Designing a minibinder against Elsinoe australis PRP5

The target is the pre-mRNA-processing ATP-dependent RNA helicase PRP5 from Elsinoe australis, possibly just one domain of it.

Target sequence: MASNFMSSVSDKSEYRITHVCHDLDSALSELPALFRGESVQPSSDLSVAPSSKSKQPIPRAVVIGKGFSEDEMKHIVKRGQEAGGTGSKTAWFLPDDDKFTLAQKARAFATAGISLPIIIAERAIESLRENGVVNGRETVAGVYGF

Starting binder: QEPIDVALAFNNRFGLRKNPSPAEWFVLYASDESLDVVLEIYLRRRARGEITPPMEEVIEVLRRRAQ

Backbone model:
Amino acid sequence: MASNFMSSVSDKSEYRITHVCHDLDSALSELPALFRGESVQPSSDLSVAPSSKSKQPIPRAVVIGKGFSEDEMKHIVKRGQEAGGTGSKTAWFLPDDDKFTLAQKARAFATAGISLPIIIAERAIESLRENGVVNGRETVAGVYGF
Amino acid sequence: QEPIDVALAFNNRFGLRKNPSPAEWFVLYASDESLDVVLEIYLRRRARGEITPPMEEVIEVLRRRAQ
Repeated sequence: MASNFMSSVSDKSEYRITHVCHDLDSALSELPALFRGESVQPSSDLSVAPSSKSKQPIPRAVVIGKGFSEDEMKHIVKRGQEAGGTGSKTAWFLPDDDKFTLAQKARAFATAGISLPIIIAERAIESLRENGVVNGRETVAGVYGF
Repeated sequence: QEPIDVALAFNNRFGLRKNPSPAEWFVLYASDESLDVVLEIYLRRRARGEITPPMEEVIEVLRRRAQ
């Protein structure tokens, strides 16, 4: 289902998910290393692995999904912002429950969660665009909701 | 145009797989206050024979989480 989120993002937008972290430890170690331009052996098969033929992509933005506490999310953001390299120029997108509409909740309930990755992808794409993560424009570093 | 590279981070706590199912995503994103209501409604539907396989999977994920 991360693949349905990733497929929705790639099919509906200019965005491409090139790195995925599945837990706190990998988010705290892998994202800072990526921002510093270091080679990262990803913990997730969904991520672009290092190659002798090409550099790993460095993300302009990070989308934080659910499952982290507020303190854990703050820790991930802080470690990434302090990483060096592009860390201080990265845009962070955190879940904002106030943006989850009643209609979207009803669709998720009626479909037993099948519509949810699509709904979350649409929200992420909208927020990325609204906050200037676009081609031809410098990323405005900060923390945004989606 | 060139794709814009983005990272995704989420927590697969409570036994979520590296690529969570729709039911696992739903349980991850649903509020705690709604989870009991969801389970009650889906169990009532199952008792009436009005359940779908995705709803059955949500019931199973919720039962595992409660343990």

Every structure here is a prediction, and every binding outcome is inferred from those structures rather than measured.

1. A7N+Y29V+P54W. The starting design is the template, meaning the best so far. Its strand residue A7 sits against target H19, P59 and V62, while in the helices Y29 touches target K66, L116 and I120, and P54 touches target I114. Predicted binding is weaker, with no reliable placement of the binder. A polar amide in a largely nonpolar site and the loss of the tyrosine ring are both plausible causes.

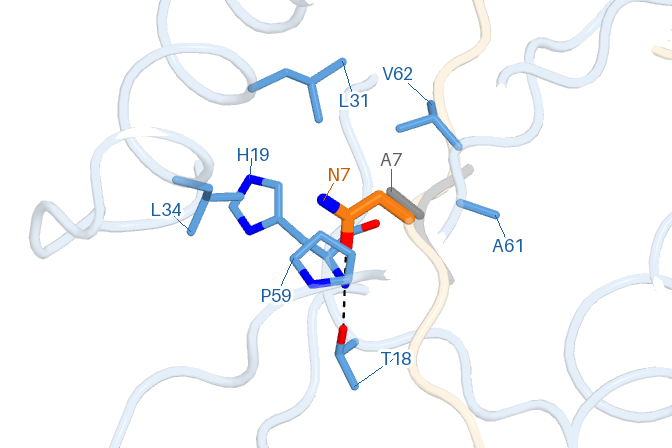
A7N near target H19, P59 and V62, with the old side chain gray, the new one orange and target residues blue. Only one of the repeated predictions is pictured each time, with dashes for its possible hydrogen bonds; only those that persist from model to model count as bonds in the text.

2. L8Q+N19Q+P22S. Strand residue L8 contacts target F5, V20 and V63, loop residue N19 hydrogen-bonds to the target's N-terminal backbone, and P22 in the first helix meets target M1 and I114. By the model, this variant is far less likely to bind. Its position is too uncertain to read contacts from, so no single substitution can be blamed.

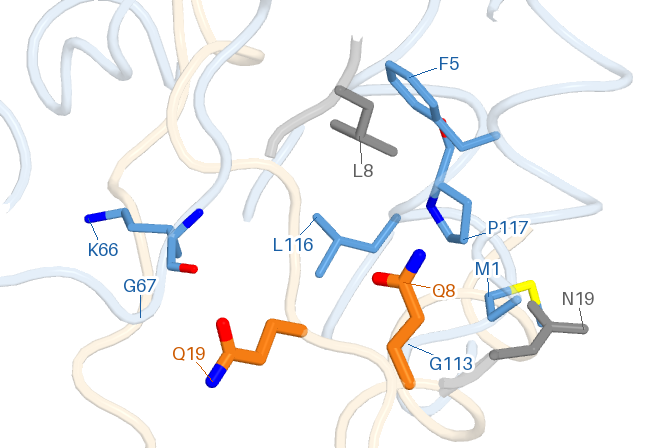
L8Q and N19Q laid onto the template's pose, with target M1, F5, K66 and L116.

3. D5S+N12F+Y42V. D5 on the strand forms a salt bridge with target R16, and loop residue N12 lies against target H22. Y42 in the second helix touches target F109 and A112 and hydrogen-bonds to the F109 backbone. The modelled interface deteriorates. S5 trades the salt bridge for a hydrogen bond to target T18, F12 keeps only a backbone bond, and V42 only touches F109. Binder K18 also releases target H22, so the cost may be spread out.

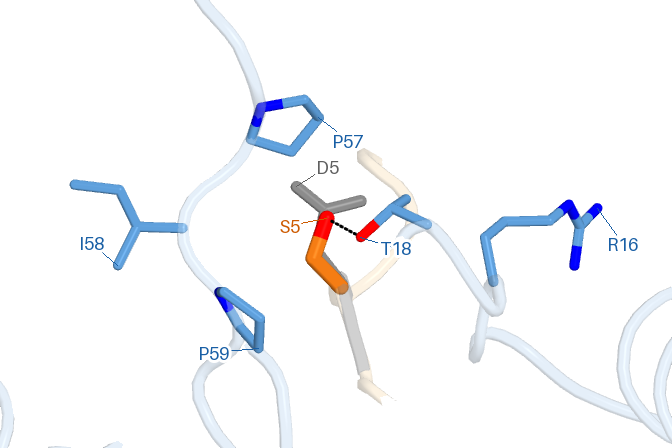
D5S beside target R16, T18 and P57.

4. A7T+A9M+Y42F. Both alanines pair their backbones with the target, A7 with A61 and V63, and A9 with V63 and G65. Y42 rests on target F109 and A112. Predicted binding weakens, and the model cannot settle on a pose. Branched threonine may crowd position 7, but the other substitutions could equally be responsible.

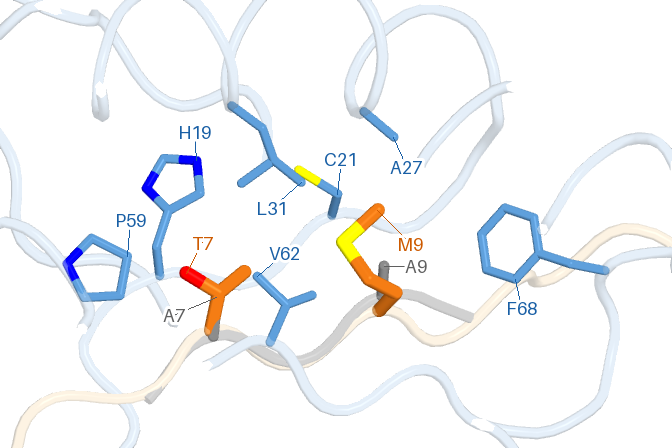
A9M and A7T among target C21, L31, V62 and F68.

5. F10V+R13Y+L28R. F10 ends the strand against target H22 and G65, loop residue R13 grazes target G67, and L28 in the first helix leans on target K66. The modelled interface is about as good as before. V10 retains just its backbone bond to target C21, Y13 reaches target D23, and R28 makes little contact. Gains and losses may cancel.

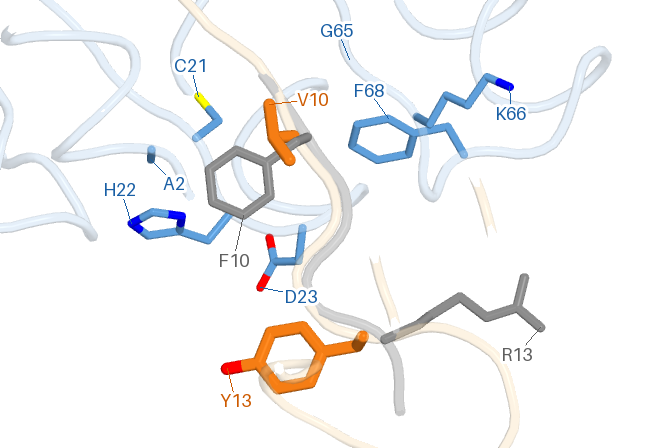
F10V and R13Y near target C21, H22 and D23.

6. D5Y+Y29W+P54Q. This replaces the salt-bridging D5, the Y29 ring on target K66, L116 and I120, and the proline beside target I114. Predicted binding is essentially unchanged. Y5 lies on target T18 and P57, Q54 still meets I114, and W29 extends to target G65, P95 and F146. The indole evidently fits, and the salt bridge looks dispensable in this combination.

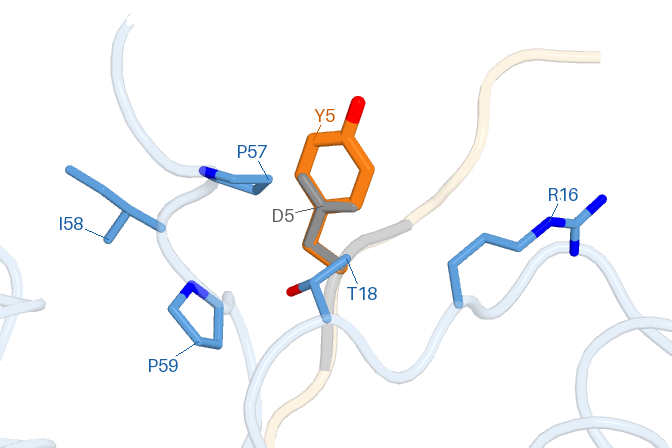
D5Y next to target R16, T18 and P57.

7. G15S+N19E+L28Q. Loop residue G15 has no stable partner, N19 bonds to the backbone of target M1, A2 and S3, and L28 touches target K66. The model finds binding about equally likely. S15 stays clear of the target, E19 keeps a bond to M1, and Q28 only brushes K66 and G67. These positions seem to contribute little.

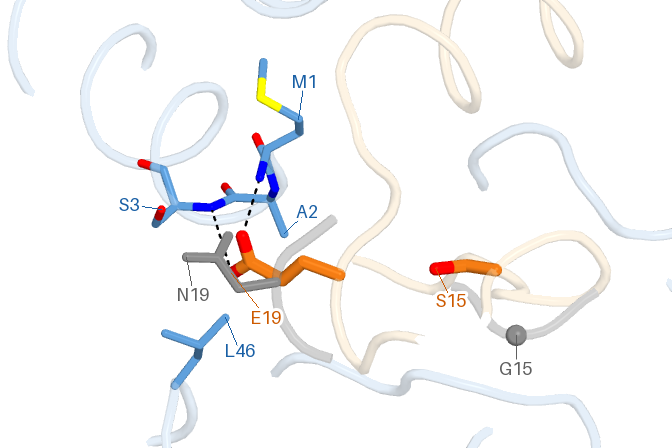
N19E and G15S, with target M1, A2 and S3.

8. L8Y+N11H+A30F. L8 touches target F5, V20 and V63, N11 just past the strand meets target G67 and F68, and A30, following the first helix, makes no lasting contact. The modelled interface improves, and this variant becomes the template. Y8 swaps V20 for target I17, H11 adds target D23, and F30 reaches target F100, K105 and A108. Covering that patch with a ring is an appealing explanation, although the three effects are not separated.

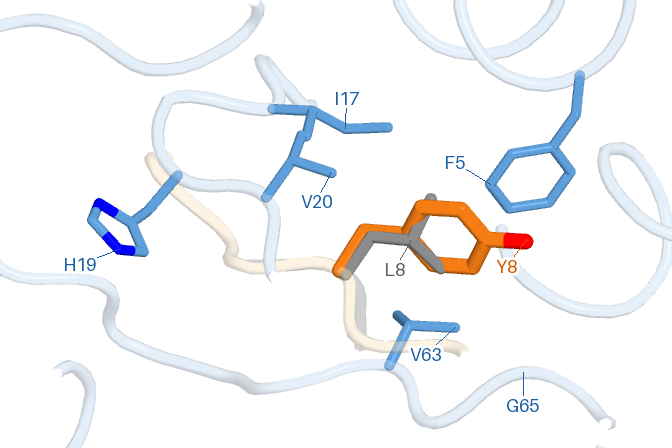
L8Y among target F5, I17, V20 and V63.

9. P3T+Y8H+V58F. P3, just before the strand, rests on target R16, Y8 on target F5, I17 and V63, and V58 in the third helix on target A112. Predicted binding holds steady. T3 makes only glancing contact, H8 keeps F5 and V63, and F58 finds no partner beyond A112. Position 8 apparently accepts a smaller, more polar ring.

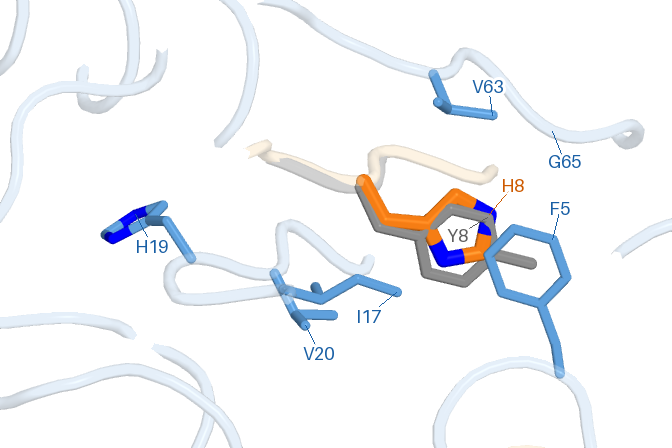
Y8H beside target F5, I17 and V63.

10. P3L+V6T+V38P. P3 touches target R16, V6 in the strand nestles against target Y15, I17 and A61, and V38 in the second helix contacts target F109. The modelled interface deteriorates sharply, leaving no dependable pose. Threonine brings a hydroxyl into a hydrophobic site, and proline lacks the backbone NH that a helix uses, so either could be the problem.

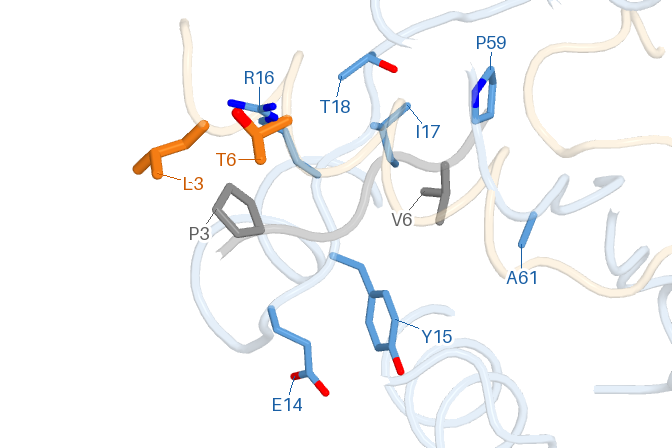
V6T and P3L superimposed on the template's pose, near target Y15, R16 and I17.

11. I4D+V6Y+F26L. Strand residue I4 is surrounded by target Y15, R60, V133, V134 and N135, and V6 adjoins target Y15 and I17. F26 in the first helix covers target A108, F109, A112 and G113. Predicted binding is much weaker, and the binder's placement is uncertain. Burying a charge at position 4, crowding position 6 and removing the ring at 26 are all reasonable suspects.

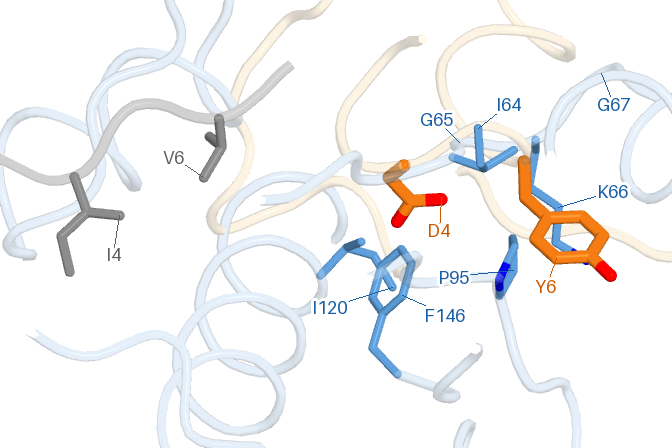
I4D and V6Y overlaid on the template's pose, with target I64, K66, P95 and F146.

12. R13K+F26W+V38F. In this template, R13 bonds to the backbone of target G67 and forms a salt bridge with target E72, while F26 and V38 share target F109. By the model, binding becomes less likely. K13 loses both polar interactions, W26 gives up target A108, and F38 gains nothing. Lysine may lack the reach needed here, and the larger rings may fit less well around F109.

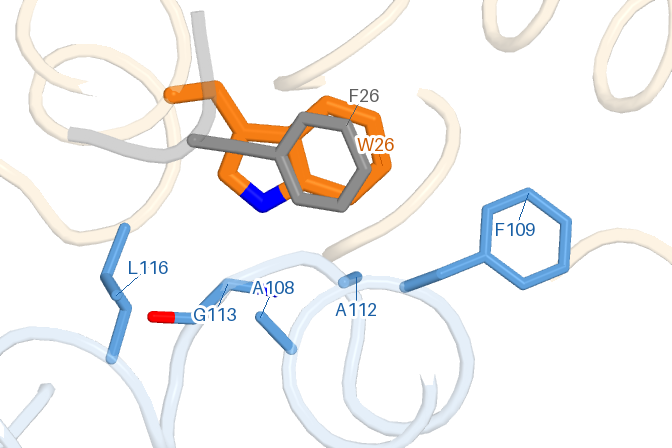
F26W against target A108, F109, A112 and G113.

13. D5Y+A7M+Y8D. All three are strand positions: D5 pairs with target R16, A7 faces target H19, P59 and V62, and Y8 touches target F5, I17 and V63. There is little change in predicted binding. Y5 lies along R16, M7 stretches to target L31 and L34, and D8 keeps only I17 as a side-chain partner. The backbone bonds at all three survive, which may explain the tolerance, or the methionine may offset the lost ring.

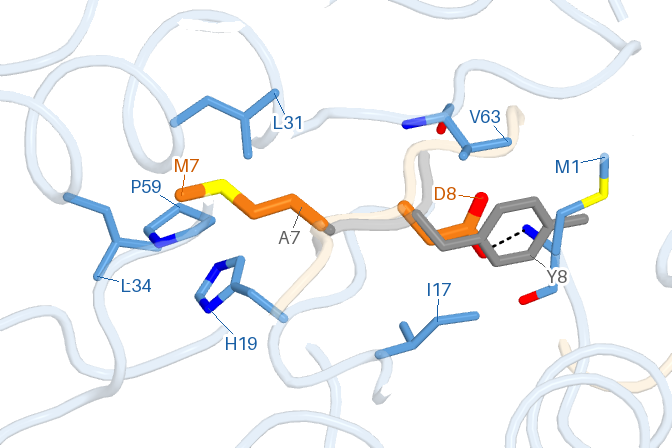
A7M and Y8D with target I17, H19, L31 and L34.

14. D5G+K18R+P54A. D5 contacts target R16, T18 and P57, loop residue K18 touches target H22, and P54 meets target I114. The modelled interface neither improves nor deteriorates appreciably. G5 retains only its backbone bond to target R60, R18 skims H22, and A54 still reaches I114. Position 5 seems to matter more for its backbone than its side chain.

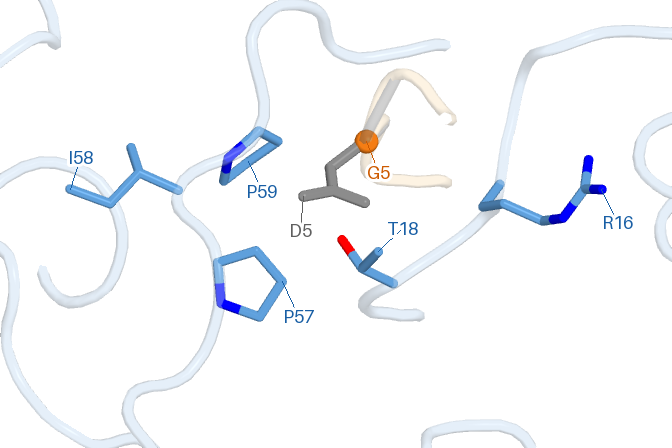
D5G near target R16, T18 and P57.

15. A9L+Y29W+Y42L. A9 pairs with the target backbone and touches target F68. Y29 contacts target K66, F100, L116 and I120, and Y42 lies on target F109 and A112. Predicted binding is much stronger, making this the new template. L9 reaches into a hydrophobic pocket of target C21, A27, L31, V62, I64, F68 and I76. W29 picks up target G65, P95 and F146, while L42 keeps only F109. Filling the pocket is the likeliest reason, since Y29W also appeared in the neutral variant 6. Still, A9L is never tested alone, and methionine here did not rescue variant 4.

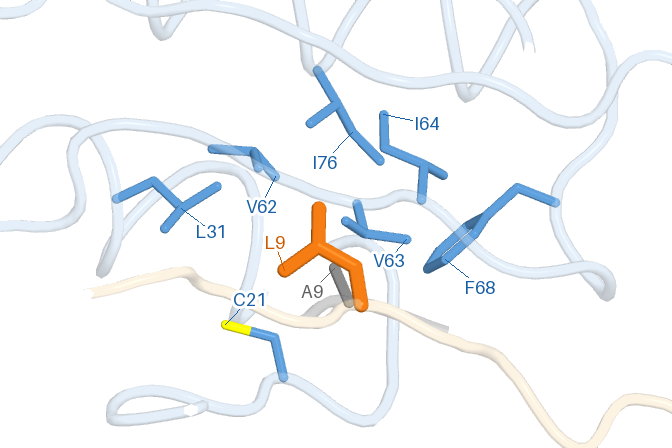
A9L among target C21, L31, V62, I64, F68 and I76.

16. D5P+F10Y+S34E. D5 has its salt bridge to target R16, F10 sits on target V20 and H22, and S34 in the second helix has no regular partner. This variant is less likely to bind, by the model. P5 keeps the backbone bond to target R60, Y10 hydrogen-bonds to H22 but leaves V20, and E34 forms a salt bridge with target K105. Proline may strain the strand, or the hydroxyl may shift the ring unfavorably. The added polar contacts do not compensate.

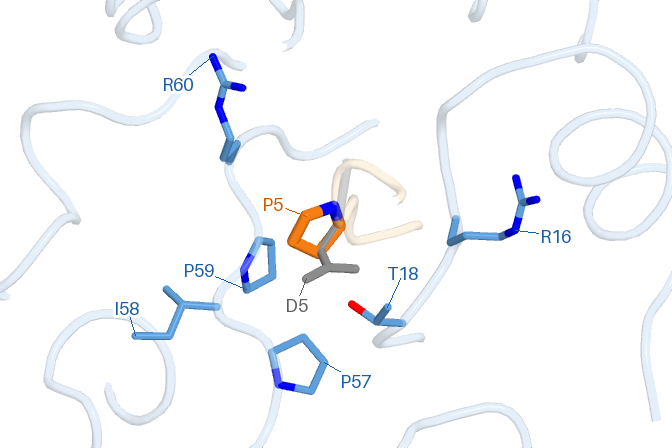
D5P beside target R16, T18, P57 and P59.

17. F10Y+K18P+L42Y. F10 contacts target V20 and H22, K18 also touches H22, and L42 rests on target F109. Predicted binding falls a long way. Y10 again exchanges V20 for a hydrogen bond to H22, P18 stays on H22, and Y42 regains its bond to the F109 backbone. As in variant 16, binder H11 loses its hydrogen bond to target G67, which casts suspicion on F10Y. The contacts do not explain the size of the drop.

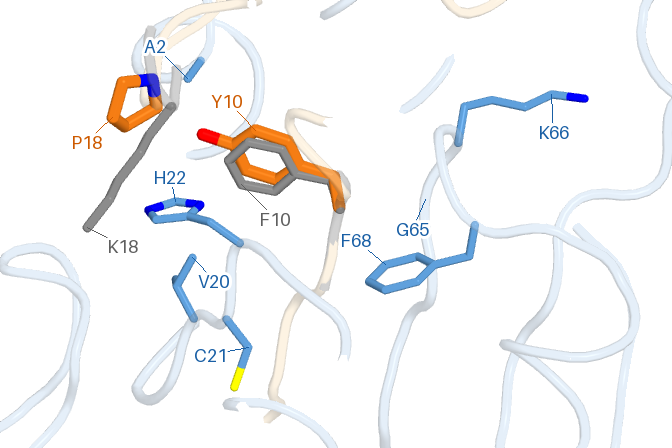
F10Y and K18P near target V20, C21 and H22.

The best design is variant 15, with a confidently modelled interface and far stronger predicted binding than the start. It carries L8Y+N11H+A30F from variant 8, plus A9L+Y29W+Y42L.

Final binder: QEPIDVAYLFHNRFGLRKNPSPAEWFVLWFSDESLDVVLEILLRRRARGEITPPMEEVIEVLRRRAQ

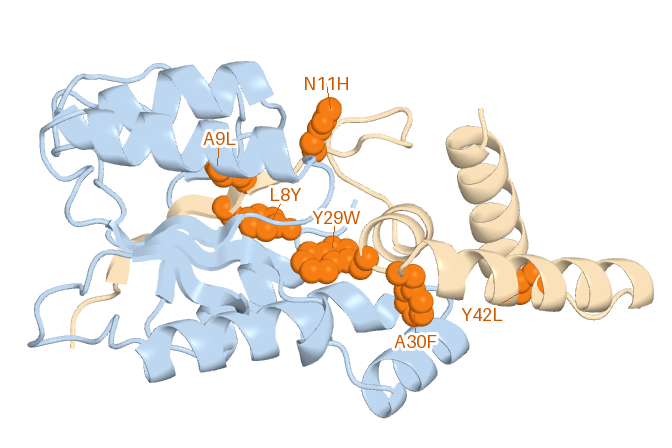
The final complex, with the target pale blue, the binder pale orange and side chains that differ from the start as orange spheres.

The predictions favor a binder strand, residues 4 to 10, whose backbone pairs with target E14 to C21 on one side and R60 to G65 on the other. Along it, they favor aliphatic side chains at 4 and 6, near target Y15, and leucine at 9 in the pocket around target L31, I64 and I76. Position 7 accepts alanine or methionine, positions 5 and 8 are fairly permissive, and phenylalanine at 10 followed by histidine at 11 suits the strand's end.

Beyond the strand, the favored design uses aromatic rings: W25 on target L116 and I120, F26 on target A108 and F109, W29 toward target P95 and F146, and F30 on target F100 and K105. V38 and L42 add aliphatic contact with target F109, and R13 bonds to the target G67 backbone.

The predictions argue against polar residues at 4, 6 and 7, tyrosine at 6 or 10, replacing F26, and new prolines at 5, 18 or 38. Each warning comes from combined substitutions and is therefore tentative. Overall, the modelled gains accompany better filling of hydrophobic sites with the strand pairing preserved, while extra hydrogen bonds or salt bridges are no guarantee of improvement.